# Changes to a nanobody against the KEOPS complex Pcc1-like subunit

The target is the KEOPS complex Pcc1-like subunit from Halobacteria.

Target sequence: MRLIGDDSMAIPNTTDSESTTTAVVTIRIPCGADGDLVIDAEKRLSRPETIDDVTIDELASIEPQLSATLITVEITVQWSTAISKEEIRDRLKDVSGLESIRRIE

Starting nanobody, numbered sequentially along the chain: EVQLVESGGGLVQAGGSLGLSCSASGLTSPVLQSGWYRQAPGKQREFVARIISGGRTKYADTVKGRFTISRDNAKNTVYLQMNSLKPEDTAVYYCSSWTSSGDEYWGQGTLVTVSS

Co-folded model of the target and the binder:
Amino acid sequence: MRLIGDDSMAIPNTTDSESTTTAVVTIRIPCGADGDLVIDAEKRLSRPETIDDVTIDELASIEPQLSATLITVEITVQWSTAISKEEIRDRLKDVSGLESIRRIE
Amino acid sequence: EVQLVESGGGLVQAGGSLGLSCSASGLTSPVLQSGWYRQAPGKQREFVARIISGGRTKYADTVKGRFTISRDNAKNTVYLQMNSLKPEDTAVYYCSSWTSSGDEYWGQGTLVTVSS
Repeated sequence: MRLIGDDSMAIPNTTDSESTTTAVVTIRIPCGADGDLVIDAEKRLSRPETIDDVTIDELASIEPQLSATLITVEITVQWSTAISKEEIRDRLKDVSGLESIRRIE
Repeated sequence: EVQLVESGGGLVQAGGSLGLSCSASGLTSPVLQSGWYRQAPGKQREFVARIISGGRTKYADTVKGRFTISRDNAKNTVYLQMNSLKPEDTAVYYCSSWTSSGDEYWGQGTLVTVSS
């Protein structure tokens, strides 16, 4: 005989714990990378499996350097669960080329 | 020399519509973000709308649902469609573009006057 709690715990709780983070991050993109810098940055932000759904909302600065360009962007991340600022910072550090995290809201 | 030139400004009655365009010439680097800003006499310049690579847009709350920004990459032209215009929309409208070289360019502005 199936116990009642198993099915109820599997279905309703995932949508109730969603959370949203806005952040400002700087990403180092090497010279010679193909394509658009904003699109490249969005791919880098999306690649780690620990970052759920991320979008770039605004370009904040562009700093060309000798071998790379630093691009600072405002982002929104949708998380499937509530998440602390410390964990958000740890996950963002997995982004390829992440140079700094200016702000997390 | 990179130049941004706004056009389409003019006098329009409240409730009317007006389309602005911003043509870029002389670009040597891809445009990553373009925007429209406006400045009424005696006031600070304010954000109106922006569009980034990939097509995402953002609008000032005062214009949401009435204004639409778009971009034609083949023509290097950014547009602002303004509908349901109000006298408080009267301003000089400026376009801006940021390129991958890190340079930000501004147009000279086009005057929009909305009469009652």

All structures and outcomes here are computed predictions, and none has been tested experimentally.

## G102L

Binder Gly102, in CDR3, only grazes target Ile62 and Pro64. Applied to the starting design, G102L is predicted to strongly disfavor binding. No reliable pose emerges, perhaps because the loop needs glycine's flexibility or small size.

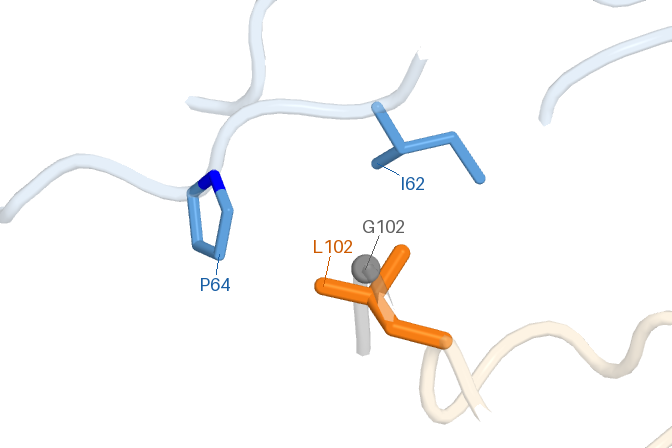
G102L beside target Ile62 and Pro64, with the old side chain gray, the new one orange and target residues blue. Each close-up shows one of several predicted models, with close polar atoms joined by dashes; the text goes by what most predictions agree on, which may be fewer bonds.

## T99D

Binder Thr99, also in CDR3, brushes target Ile62. For T99D against the running best, the predicted advantage lies heavily with the running best. The variant has no convincing placement; added negative charge may suit this acidic target poorly.

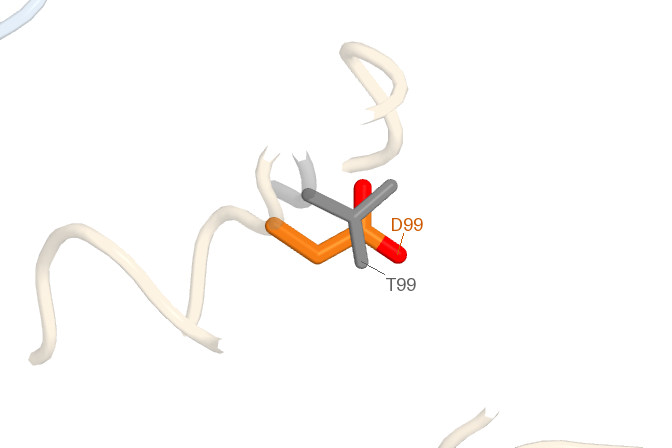
T99D, with no target residue close enough to draw.

## Q33S and G102M

Binder Gln33, in CDR1, packs against target Leu59 and hydrogen-bonds to its backbone, while Gly102 skims target Ile62 and Pro64. With Q33S and G102M together, predicted binding drops sharply, leaving no dependable pose. Serine may be too short or methionine too bulky, and this variant cannot separate the two.

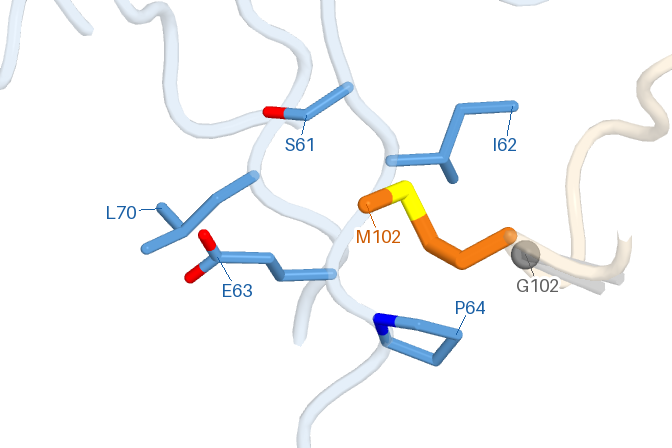
G102M, overlaid on the earlier design's pose, near target Ser61, Ile62, Glu63, Pro64 and Leu70.

## L32I

Binder Leu32, in CDR1, nestles against target Leu37, Val38, Leu59 and Ile62, a hydrophobic patch spanning helix and strand. Predicted affinity for L32I is severely compromised, and the binding mode becomes uncertain. Isoleucine has the same volume but branches nearer the backbone, so shape probably matters here.

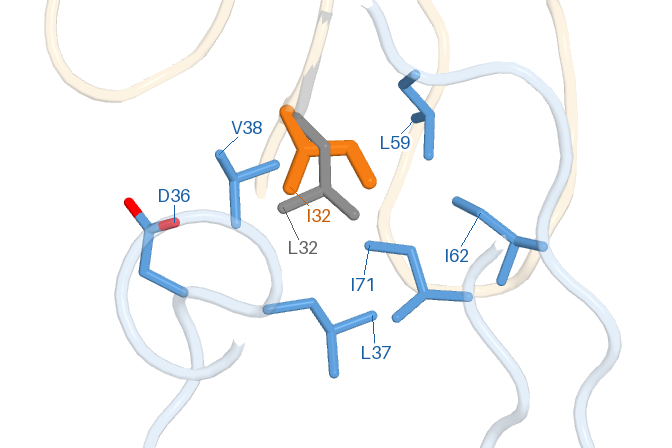
L32I among target Asp36, Leu37, Val38, Leu59, Ile62 and Ile71.

## S100T

Binder Ser100, in CDR3, rests against target Leu37. S100T is expected to impair binding greatly. The model cannot place the variant with confidence. The hydroxyl is retained, so the branching methyl may be disturbing the loop.

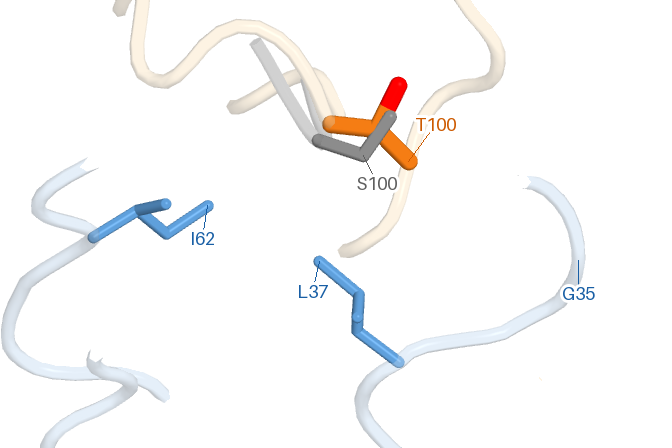
S100T near target Gly35, Leu37 and Ile62.

## S53H and S101D

Binder Ser53, in CDR2, hydrogen-bonds to target Asp36 and contacts Val38; Ser101, in CDR3, lightly touches target Pro64. Set against the running best, the S53H and S101D variant is a much weaker predicted binder, without a credible pose. Histidine could crowd the Asp36 contact, or aspartate could be repelled, but neither is tested alone.

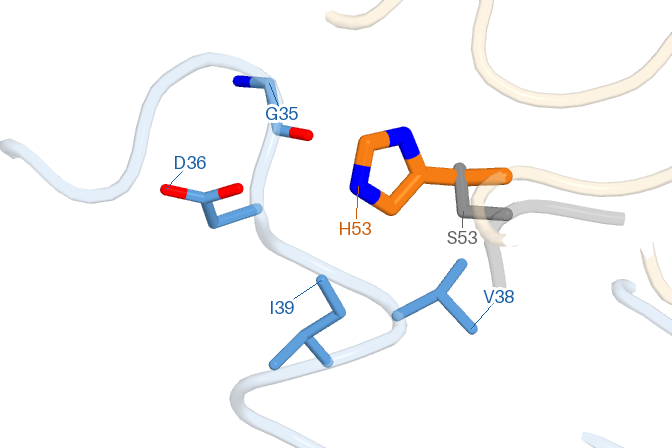
S53H beside target Gly35, Asp36, Val38 and Ile39.

## R50H

Binder Arg50, in CDR2, lies against target Glu58 and forms a salt bridge with it. Applied to the running best, R50H favors binding in the prediction and is carried forward.

His50 gives up the salt bridge, still packs against target Glu58, and gains a hydrogen bond to the backbone of target Asp57. A compact ring anchored to the strand may be worth more than an ion pair made by a long, flexible side chain.

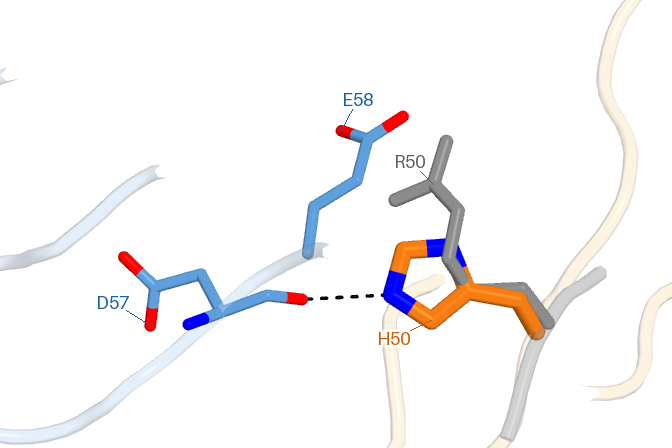
R50H with target Asp57 and Glu58.

## Q33K

Binder Gln33 still holds target Leu59 through packing and a backbone hydrogen bond. Between Q33K and the running best, the computed advantage goes to the running best.

Lys33 keeps both interactions and adds a salt bridge to target Glu58, so the contacts do not explain the loss. One possibility is the cost of stripping water from a charged group.

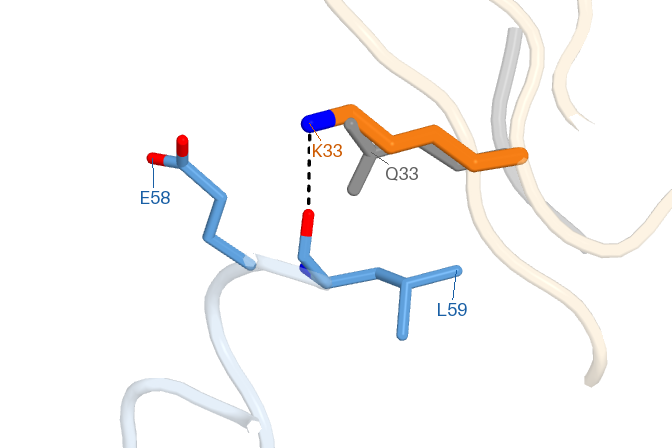
Q33K with target Glu58 and Leu59.

## I52L and W98L

Binder Ile52, in CDR2, contacts target Ile56, and Trp98, in CDR3, spreads across target Leu59, Ala60, Ser61 and Ile62. With I52L and W98L, predicted binding goes up. Both join His50 in the running best.

Leu52 keeps the contact with target Ile56, while Leu98 touches only the hydrophobic Leu59 and Ile62. Elsewhere, binder Lys58 gains a salt bridge to target Glu74, and binder Ser53 loses its packing against target Val38. The nanobody may be seating a little differently, though neither change can be credited individually.

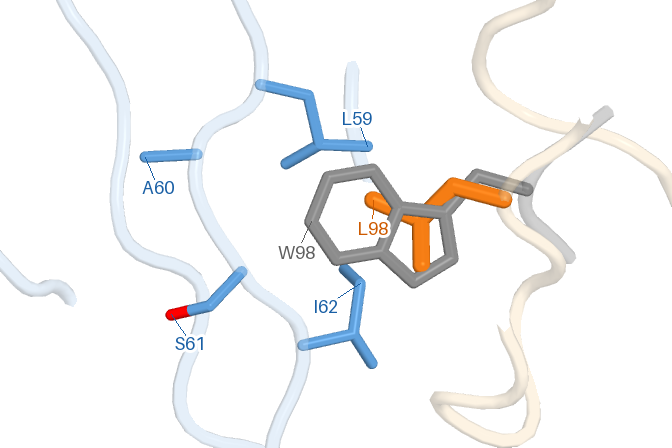
W98L against target Leu59, Ala60, Ser61 and Ile62.

## L32F

Binder Leu32 remains on the patch of target Leu37, Val38, Leu59 and Ile62. Modelled affinity for L32F is badly compromised, with no trustworthy pose. The rigid ring is hydrophobic but probably fits this space poorly.

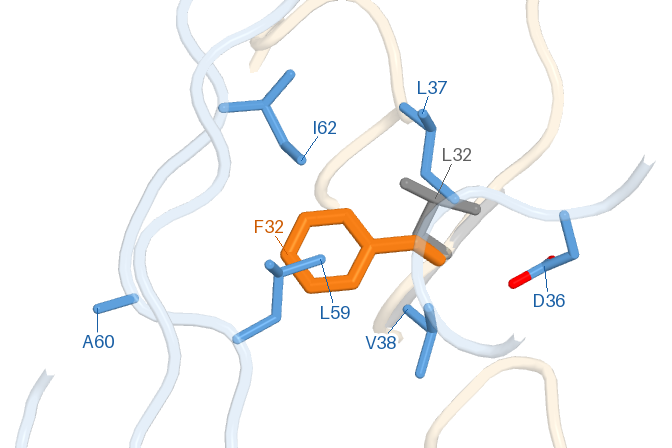
L32F, overlaid on the earlier design's pose, among target Asp36, Leu37, Val38, Leu59, Ala60 and Ile62.

## G102M

Binder Gly102 makes only glancing contact with target Ile62 and Pro64. G102M, now on its own, is predicted to impair binding severely, and the complex is left unresolved. As with leucine, a large side chain seems not to fit the loop. This could account for the earlier result with Q33S, whose own effect remains unknown.

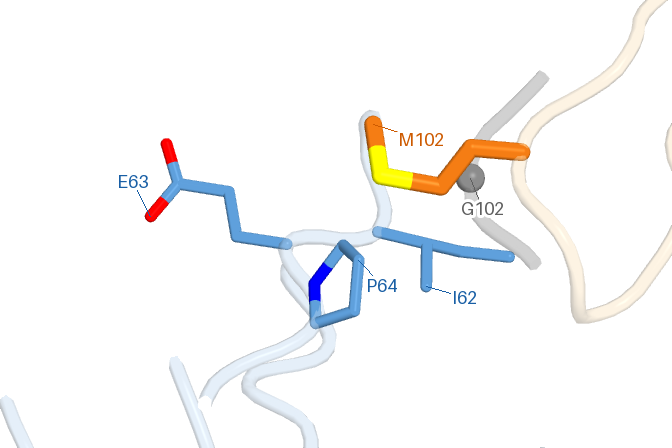
G102M near target Ile62, Glu63 and Pro64.

## L52F and L98E

Binder Leu52 sits against target Ile56, and Leu98 against target Leu59 and Ile62. Compared with the running best, the L52F and L98E variant is a far weaker predicted binder and finds no settled pose. Glutamate would bring charge onto a hydrophobic surface, and phenylalanine may be too large; either could be responsible.

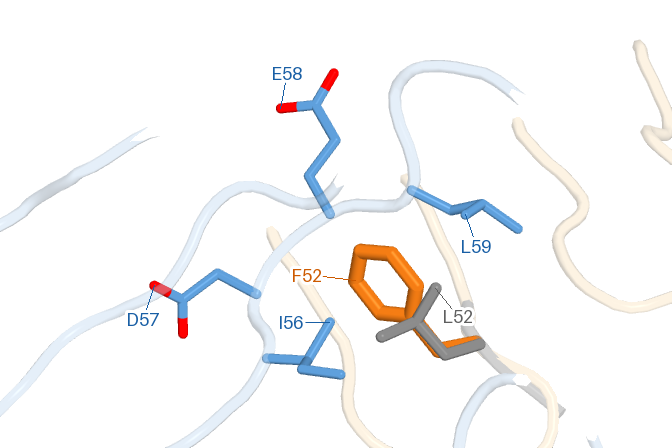
L52F, overlaid on the earlier design's pose, beside target Ile56, Asp57, Glu58 and Leu59.

## L98P

Binder Leu98 covers target Leu59 and Ile62. Applied to the running best, L98P heavily disfavors predicted binding, and no clear pose results. Proline lacks the reach of leucine or tryptophan, and may also distort the backbone at the base of CDR3.

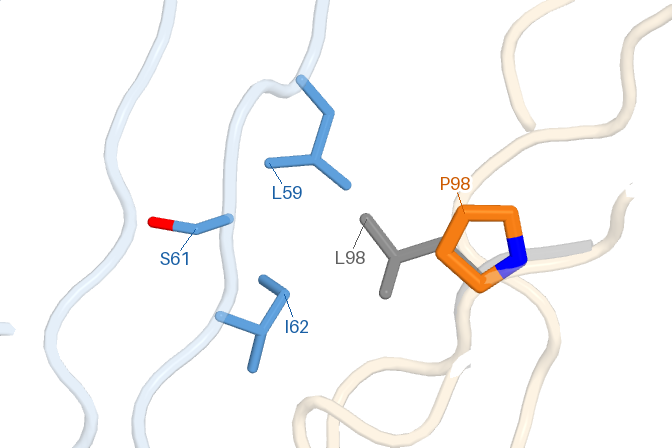
L98P, overlaid on the earlier design's pose, near target Leu59, Ser61 and Ile62.

## L32Y and L52Y

Binder Leu32 contacts target Leu37, Val38, Leu59 and Ile62, and Leu52 contacts target Ile56. For L32Y with L52Y, the running best has a wide predicted advantage. The variant cannot be placed reliably. Given the L32F result, Tyr32 might suffice to explain this, so the role of Tyr52 stays open.

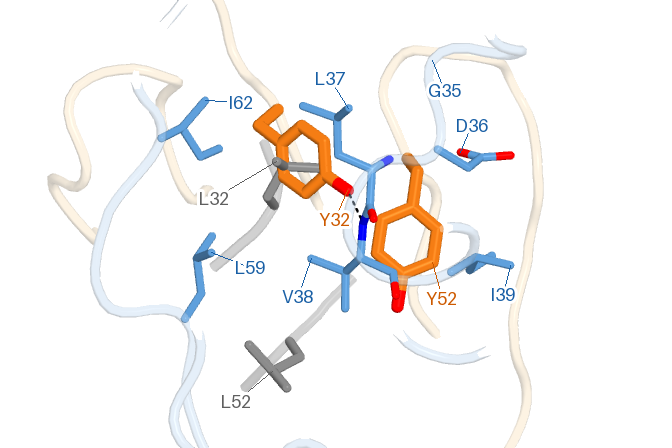
L32Y and L52Y, with target Gly35, Asp36, Leu37, Val38, Ile39, Leu59 and Ile62.

## Q33I

Binder Gln33 lies along target Leu59, hydrogen-bonded to its backbone. With Q33I, computed binding falls steeply and the pose is in doubt. Isoleucine's side chain cannot hydrogen-bond, which may leave the target backbone without a partner.

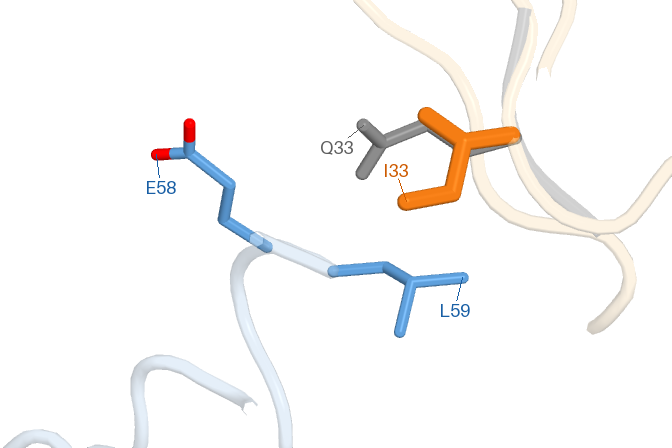
Q33I, overlaid on the earlier design's pose, beside target Glu58 and Leu59.

## Q33L

The starting point is again binder Gln33, with its packing and backbone bond to target Leu59. Predicted affinity for Q33L is greatly compromised, with no firm pose. Two differently shaped hydrophobic side chains fare alike while lysine keeps the pose, which points to a need for a hydrogen-bonding tip.

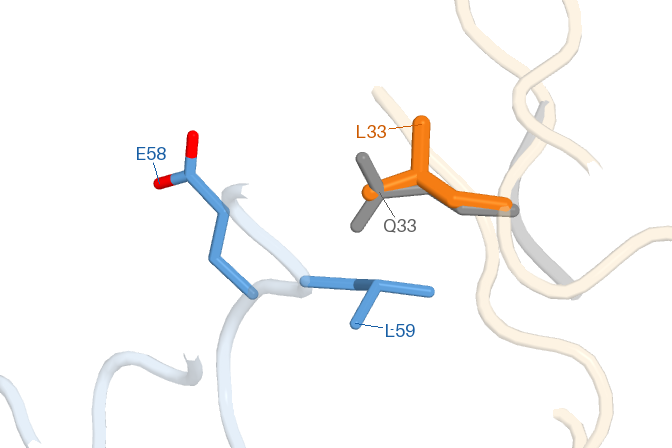
Q33L, overlaid on the earlier design's pose, beside target Glu58 and Leu59.

## S100H

In the running best, binder Ser100 only brushes target Leu37, Ile62 and Pro64. S100H is expected to impair binding.

His100 packs against target Leu37, so the contacts offer no clear reason. The larger histidine keeps a pose where threonine did not, though in a different background, suggesting that size is not the whole story.

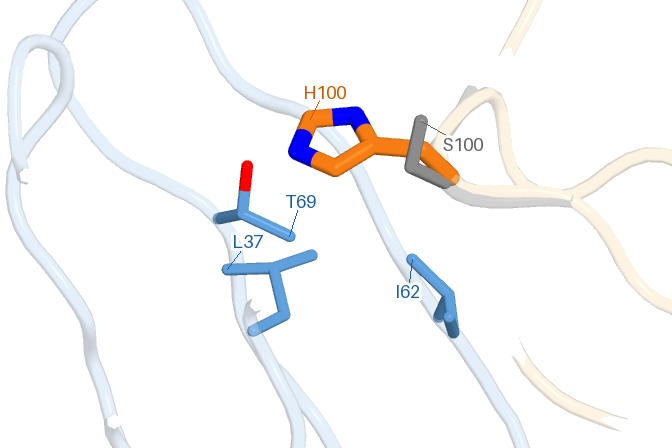
S100H near target Leu37, Ile62 and Thr69.

## The final design: R50H, I52L and W98L

The best design overall carries these three changes. It is predicted to bind much better than the starting nanobody, with moderate confidence in the interface.

Final sequence: EVQLVESGGGLVQAGGSLGLSCSASGLTSPVLQSGWYRQAPGKQREFVAHILSGGRTKYADTVKGRFTISRDNAKNTVYLQMNSLKPEDTAVYYCSSLTSSGDEYWGQGTLVTVSS

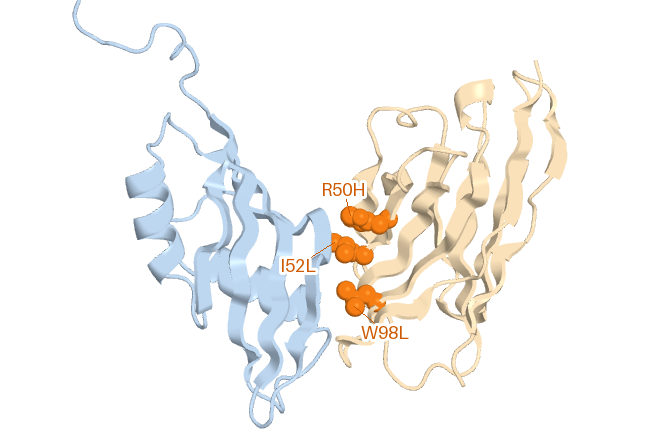
The final complex, with the target pale blue, the binder pale orange and the changed side chains as orange spheres.

The predictions favor a binder that covers the target's hydrophobic patch and hydrogen-bonds to the neighboring strand. They prefer leucine at binder position 32, against target Leu37, Val38, Leu59 and Ile62. Binder Leu52 and Leu98, supported only as a pair, cover target Ile56 and the Leu59 and Ile62 surface, respectively.

Binder Gln33, His50 and Arg56 bond to the target backbone at Leu59, Asp57 and Ile56, respectively. Around them, binder Ser53 hydrogen-bonds to target Asp36, binder Arg56 pairs with target Glu42, and binder Lys58 with target Glu58 and Glu74. Even so, a salt bridge from position 33 or 50 does not bring better predicted binding.

In CDR3, the predictions favor keeping Thr99, Ser100 and Gly102 despite their light contacts. They argue against isoleucine or aromatic rings at 32, hydrophobic side chains at 33, proline at 98, aspartate at 99 and bulk at 102.